Student: The target is a type II toxin-antitoxin system RelE/ParE family toxin from Sphingomonas.

Target sequence: MPSLRTCCAKSSRRYPASMAELRLSGAARRDLREIRREGVRLHGDAASEAYLLGLDRLFALLRQQPFAGQARAEFRQSMRSLSHRPHRILYHVEGNTVIIDRILHQARDVGRALREDQ

Starting minibinder: MKLKLKILQEDKIDDDNVVRIYKVLSGELPGAQAIVQYTKSDIEAPEGVKLSAVFLFPNGKDITLEVPVNPKKNEVDVSDEDFEKLKKLAQ

This is the structural model for those sequences.
């Protein structure tokens, strides 16, 4: 496991040498709980589970290629997004870590949602 | 202009969604990759579909363009203006 790559840690390279770490912000964890709750209520347990598995596969993709999402500097410097309809995964990269900032319904105003974070 | 693509990786996210990572086959864009999210209907469309493509370069730069992508032919159609942007970033 290549857990220590000091020369790569200071590099500005965007092509990954190894899988990145991935972390969810507190706000993103709350978003996930709401998504799970709403999904179960509207579509049932099986549909909600399948949807969450799709999200997990996209998280795995981001660990392999942190820059796979669209750059969204209009929302925040270094912000990126990846679609999982009807939601968007909003994230940024710090060193070798992908930080999931929010997971918002595509109809929501991203700017307002980001200002409402604690 | 049409840029040929080679599939490097395809991840099925669910029954209706897939992500492809491509190598861009252009001598003027050495080492460039493109990443596109497709729905099932995008894959099945008989013609190209205008989608967001993230272009990545070995120098660490990237750009997102809204361009017609043909997943059956593995092609992307970029305007002359967009191609100049890609070349500048590749340098």
């Amino acid at each position: 496991m290549p857990s220590l790559r000091t020369c790569c840690a200071k590099s500005s390279r965007r092509y990954p040498a190894s899988m990145a770490e991935l972390r969810l912000s507190g706000a993103a964890r709350r978003d996930l709980r709401e998504i799970r709750r709403e999904g179960v209520r509207l579509h049932g347990d099986a549909a909600s589970e399948a949807y969450l598995l799709g999200l997990d596969r996209l998280f795995a993709l981001l660990r392999q290629q942190p820059f796979a999402g669209q750059a969204r500097a209009e929302f925040r410097q270094s912000m990126r997004s990846l679609s999982h309809r009807p939601h968007r995964i909003l994230y940024h990269v710090e060193g070798n870590t992908v930080i999931i900032d929010r997971i918002l319904h595509q109809a929501r105003d991203v700017g307002r949602a980001l200002r409402e974070d604690q | 202009m049409k840029l040929k693509l080679k599939i490097l990786q395809e991840d099925k996210i669910d029954d209706d969604n897939v992500v492809r990572i491509y190598k861009v086959l252009s001598g003027e864009l050495p080492g460039a990759q493109a990443i596109v999210q497709y729905t099932k209907s995008d894959i099945e469309a008989p013609e190209g579909v205008k989608l967001s493509a993230v272009f990545l370069f070995p120098n660490g730069k990237d750009i997102t363009l809204e361009v017609p992508v043909n997943p059956k032919k593995n092609e992307v159609d970029v305007s002359d203006e967009d191609f100049e942007k890609l070349k500048k970033l590749a340098q």

All structures and binding effects here are computed predictions, untested by experiment.

The first round changes Q to L at position 37 and P to F at position 58. Is this variant a poorer binder than the start?

Tutor: Yes, it is predicted to be far poorer, with no reliable bound arrangement. The binder's Q37, on strand 3, rests against target L82 and S83 and hydrogen-bonds to the S83 backbone, which leucine's side chain cannot do. Binder P58 has no lasting contact, but replacing it might disturb its loop. The start remains our baseline, the design to beat.

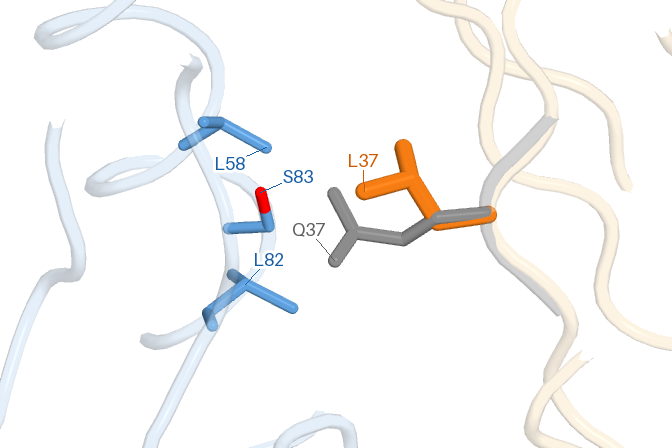
Q to L at position 37, overlaid on the earlier pose, with the old side chain gray, the new orange, and target L58, L82 and S83 blue. Throughout, dashed lines are the polar contacts of just the one model drawn; some don't hold up in repeat predictions, and the text doesn't count them.

Student: What verdict would you give G to A at position 60?

Tutor: Neutral; predicted binding is flat, and the baseline stays. Neither residue at this strand 5 position engages the target steadily, so the extra methyl group seems merely tolerated.

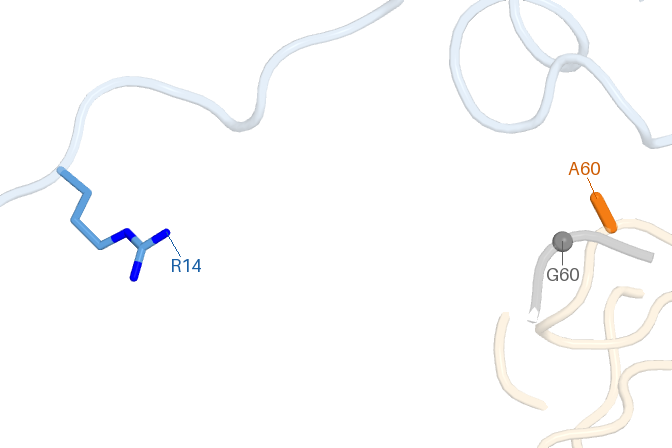
G to A at position 60, with target R14.

Student: If we introduce K to E at position 23 and E to D at position 66, should we expect improvement?

Tutor: Yes, improvement is expected, and both mutations enter the baseline. Binder position 23, on strand 2, has no stable contact either way, while shortening E66 on strand 5 removes a faint touch on target Q70. These contacts don't explain the gain.

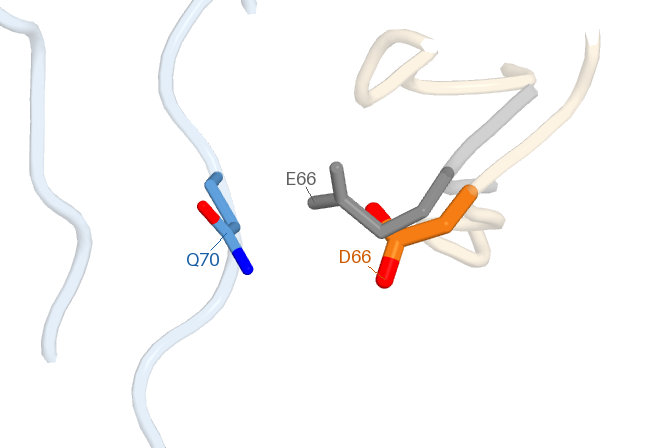
E to D at position 66, with target Q70.

Student: Do I to M at position 35 and Q to M at position 37 make a poorer binder?

Tutor: Yes, much poorer in the prediction, so neither is kept. On strand 3, binder I35 sits against target Q65 and A68. Methionine is greasy too, but longer and more flexible, and at 37 it cannot replace the amide's hydrogen bond. Either could explain why no convincing complex emerges.

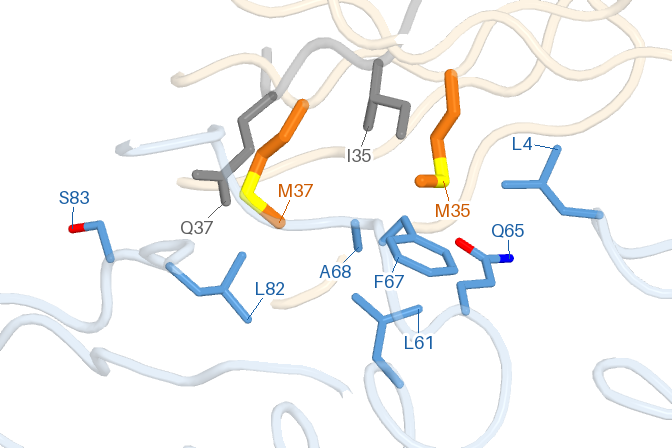
I to M at position 35 and Q to M at position 37, with target Q65, A68, L82 and S83.

Student: What is your verdict on I to V at position 21?

Tutor: Unfavourable; computed binding falls sharply, so isoleucine stays. Binder I21, on strand 2, grazes target L61 and Q65, whereas valine reaches only Q65. That seems too little to explain the drop; perhaps the missing methyl also supports neighbouring binder side chains.

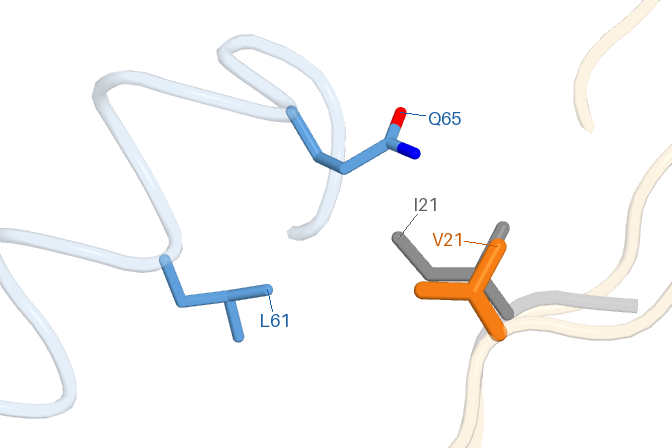
I to V at position 21, with target L61 and Q65.

Student: Should we expect improvement from K to W at position 12 with Q to S at position 37?

Tutor: No, expect a steep decline, and the baseline holds. Binder K12, on strand 1, only brushes target R57. The variant cannot be placed reliably; serine may be too short to reach the target's S83 backbone, though the bulky tryptophan could contribute.

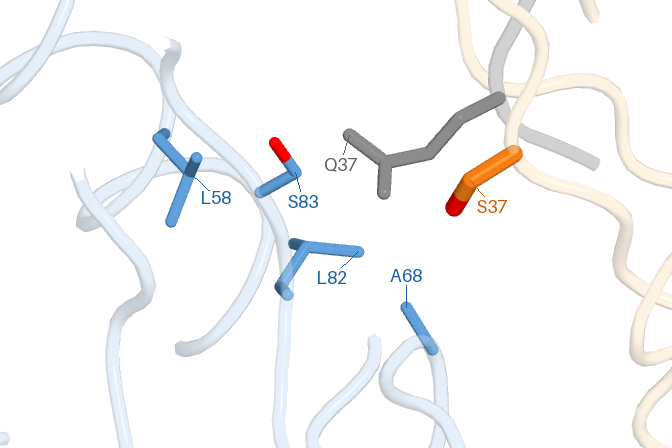
Q to S at position 37, with target L58, A68, L82 and S83.

Student: Is the binder poorer with G to E at position 31 and Q to N at position 37?

Tutor: Yes, it is modelled as far poorer, without a dependable pose, and is dropped. Asparagine keeps the amide but is a carbon shorter, so it may miss target S83. Binder G31 has no regular contact, but its loop might need glycine's flexibility.

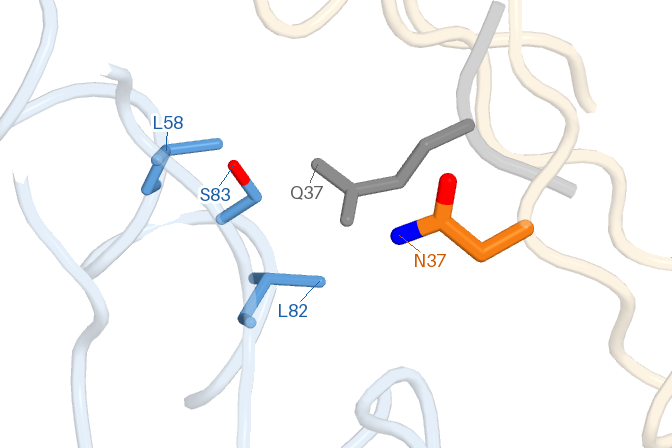
Q to N at position 37, with target L58, L82 and S83.

Student: How would you judge I to Y at position 35 with V to F at position 54?

Tutor: Unfavourable; predicted binding plunges, and both are discarded. Binder I35 already lies against target Q65 and A68, while V54, on strand 4, skims target F67 through Q70 and R80. Two aromatic rings may crowd this patch, though there is no trustworthy pose to show it.

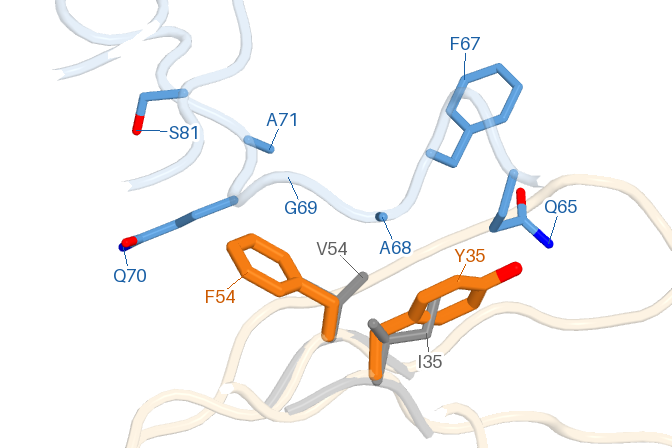
I to Y at position 35 and V to F at position 54, overlaid on the earlier pose, with target Q65, F67, A68 and Q70.

Student: If we introduce I to E at position 13, should the binder improve?

Tutor: No, expect a large decline. Binder I13, on strand 1, nestles against G54, R57 and L58 of a target helix, with a backbone hydrogen bond to R57. Glutamate retains only L58 and adds a hydrogen bond to target H84, apparently poor compensation for the lost nonpolar fit. Isoleucine stays.

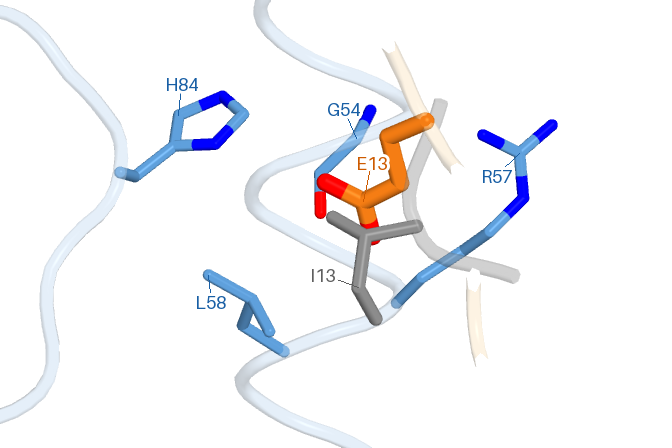
I to E at position 13, with target G54, R57, L58 and H84.

Student: Do V to I at position 54 and L to Q at position 56 give a poorer binder?

Tutor: Yes, far poorer by prediction, so neither carries forward. On strand 4, binder I54 presses against target G69 and Q70, while Q56 trades leucine's packing on target Q65 and F67 for a hydrogen bond to the F67 backbone. Binder I35 and Q37 also lose their packing on target Q65 and L82, respectively, suggesting a wider disturbance.

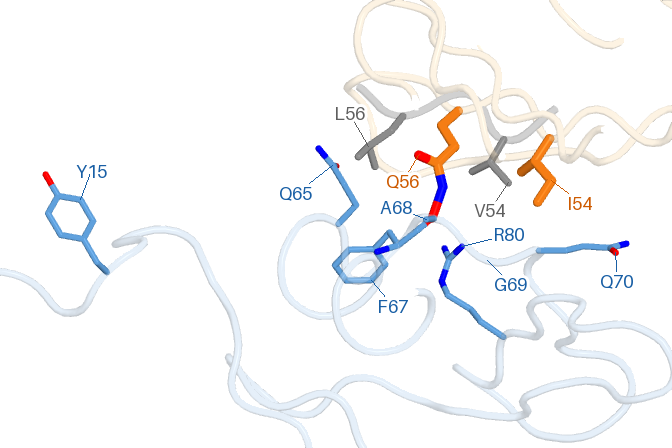
V to I at position 54 and L to Q at position 56, with target Q65, F67, G69 and Q70.

Student: What verdict would you give D to H at position 62?

Tutor: Favourable; predicted binding rises greatly, making this the new baseline. Binder D62, on strand 5, forms a salt bridge with target R80; histidine instead lays its ring against target F67. Elsewhere, binder D16 gains a salt bridge with target R85, and binder N17 a hydrogen bond to the target's S83 backbone. The ring may let the whole sheet sit better.

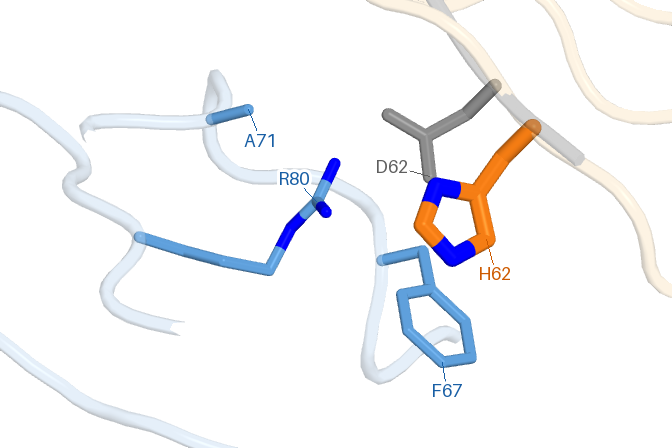
D to H at position 62, with target F67, A71 and R80.

Student: Should we expect a gain from D to H at position 11?

Tutor: No, expect a large decline, leaving the baseline unchanged. On strand 1, histidine turns aspartate's glancing touch on target L61 into real packing, but binder Q9 loses its hydrogen bond to target Q64. That loss may outweigh the new contact.

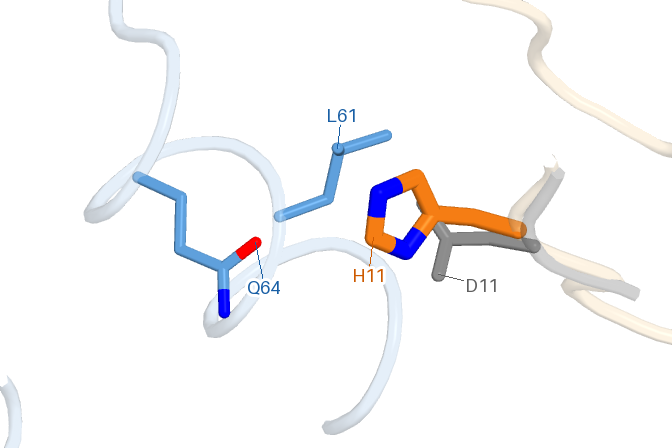
D to H at position 11, with target L61 and Q64.

Student: Is the variant with N to K at position 17 and H to E at position 62 poorer?

Tutor: Yes, it is predicted to be much poorer, has no credible placement and is set aside. It removes both the strand 2 amide that bonds to target S83 and the ring that meets target F67. Either loss could be responsible.

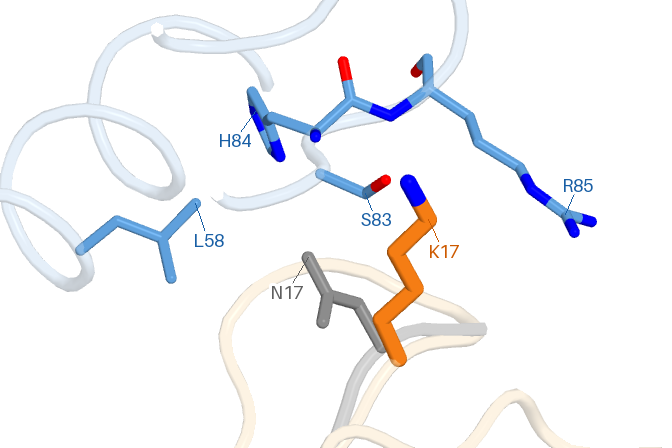
N to K at position 17, overlaid on the earlier pose, with target S83, H84 and R85.

Student: And the verdict on S to E at position 52?

Tutor: Unfavourable; modelled binding drops heavily, so serine remains. Binder S52, on strand 4, fits against target Q70 and hydrogen-bonds to it. Glutamate leaves the docking uncertain, probably because a long, charged side chain suits such close quarters badly.

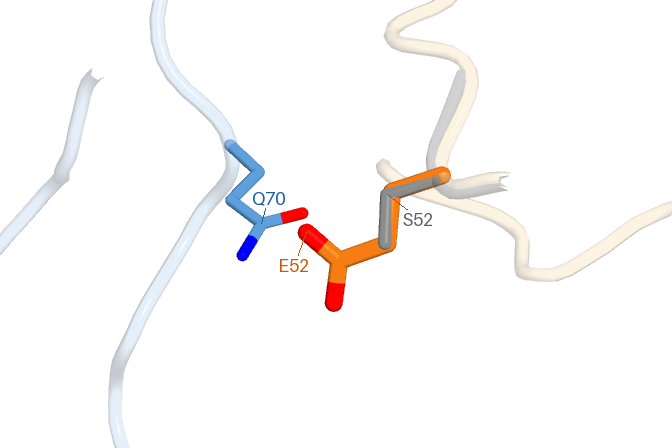
S to E at position 52, overlaid on the earlier pose, with target Q70.

Student: Would D to Y at position 11 with I to V at position 13 improve things?

Tutor: No, expect a severe decline; neither is adopted. Tyrosine adds bulk near target L61, and valine offers less surface to target G54, R57 and L58. With no clear bound structure, their effects can't be separated.

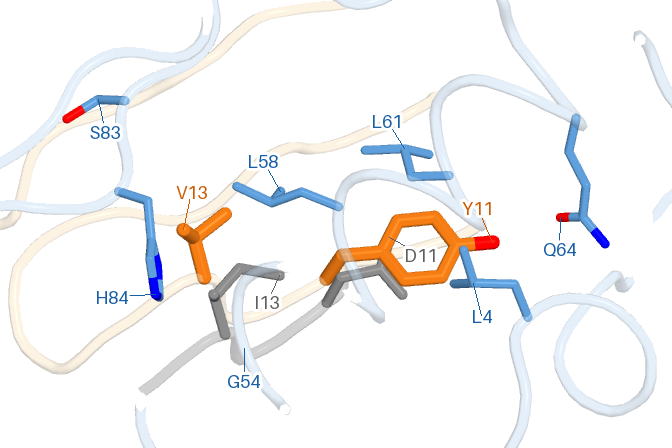
D to Y at position 11 and I to V at position 13, with target G54, L58 and L61.

Student: Does T to S at position 39 make a poorer binder?

Tutor: No, an equivalent one is predicted, and threonine stays. Both residues only graze target R85 from a binder loop, so threonine's methyl appears dispensable.

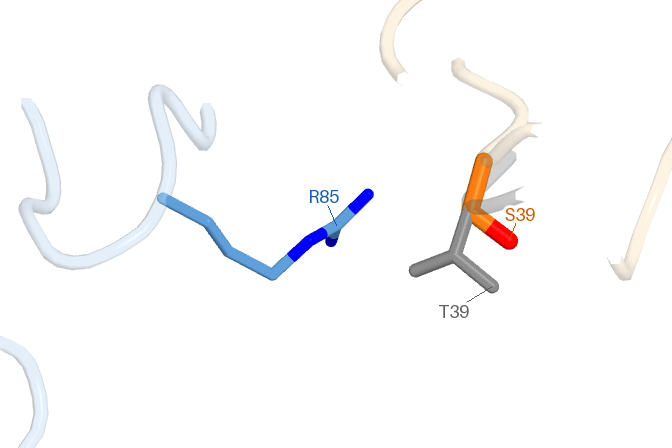
T to S at position 39, with target R85.

Student: How do you rate I to E at position 35 with Q to K at position 37?

Tutor: Unfavourable; expected binding falls a long way, and the pair is rejected. No settled pose emerges. Charges on strand 3 are probably costly to bury where isoleucine covers target Q65 and A68 and glutamine bonds to target S83.

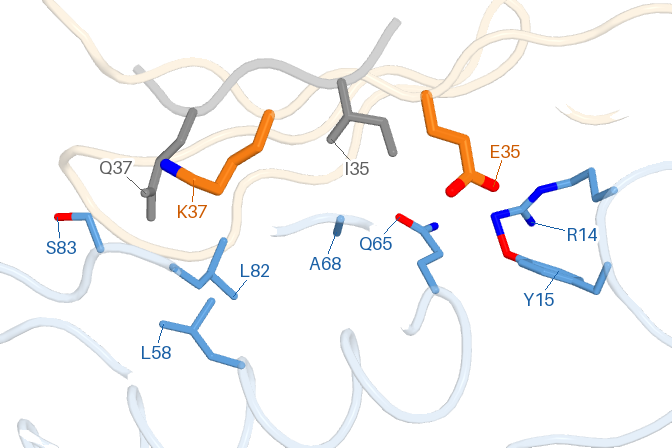
I to E at position 35 and Q to K at position 37, with target Q65, A68 and S83.

Student: If we introduce D to E at position 11 and D to G at position 14, should binding improve?

Tutor: No, expect a major decline, so the baseline stands. These strand 1 positions lose their light touches on target L61 and H84. Binder I13 gains packing on H84 but loses its backbone bond to target R57, and binder N17 lets go of target S83. Glycine may loosen the strand.

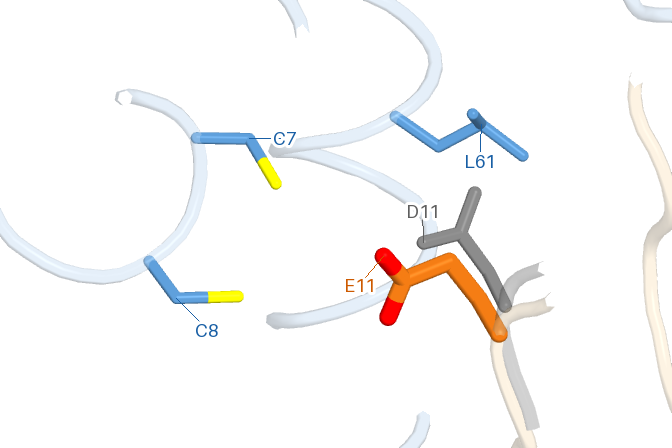
D to E at position 11, with target C7, C8 and L61.

Student: Is the binder poorer with D to H at position 11 and D to S at position 14?

Tutor: No, it is predicted to be better, and both are kept. Binder H11 packs against target L61, binder N17 gains a hydrogen bond to target H84, and binder Q9 keeps its bond to target Q64. Histidine alone fares badly on the same baseline, so S14 makes the difference here, despite having no steady contact. Perhaps it frees H84 to meet N17.

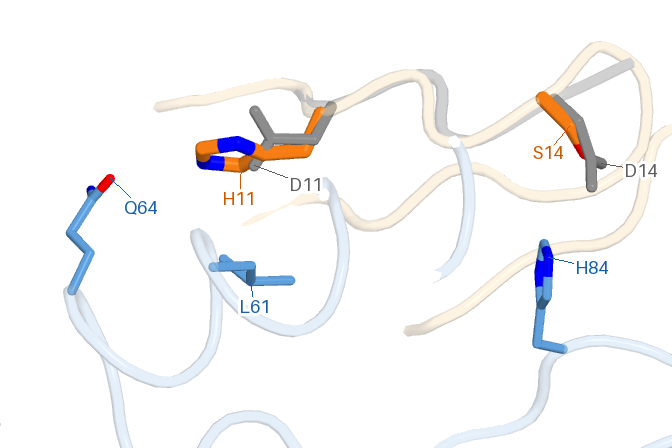
D to H at position 11 and D to S at position 14, with target L61, Q64 and H84.

Student: Which design is best overall?

Tutor: That one, with a confidently modelled interface and far better predicted binding than the start. It carries H11, S14, E23, H62 and D66.

Final sequence: MKLKLKILQEHKISDDNVVRIYEVLSGELPGAQAIVQYTKSDIEAPEGVKLSAVFLFPNGKHITLDVPVNPKKNEVDVSDEDFEKLKKLAQ

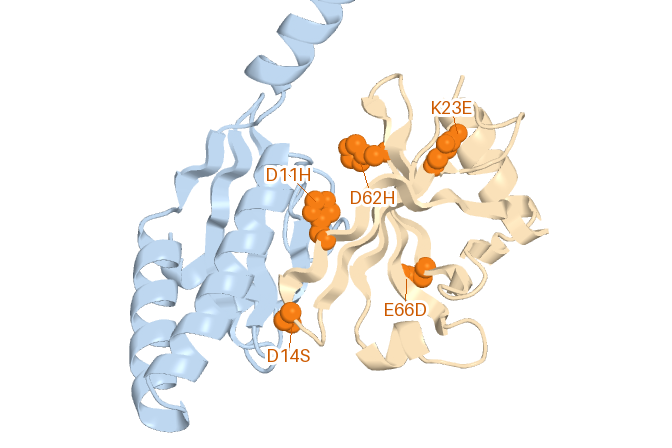
The final complex, with the target pale blue, the binder pale orange and side chains that differ from the start as orange spheres.

Student: What does this target want from a binder?

Tutor: The predictions favour nonpolar packing along the target's helix and the following loop: binder I13 on G54, R57 and L58, binder V19 on L61, and binder I35 on Q65 and A68, with binder I21 intact. They favour histidine rings at 62, against target F67, and at 11, against target L61, the latter only alongside binder S14.

They also favour well-placed polar groups: the binder's Q9, N17 and Q37 amides for target Q64, S83 and H84, its acidic D16 for target R85, and its compact S52 and T64, with nonpolar V54, around target Q70. They argue against glutamate at 13 or 52, and against replacing Q37, I35 or V54, although those three are only ever changed alongside another mutation.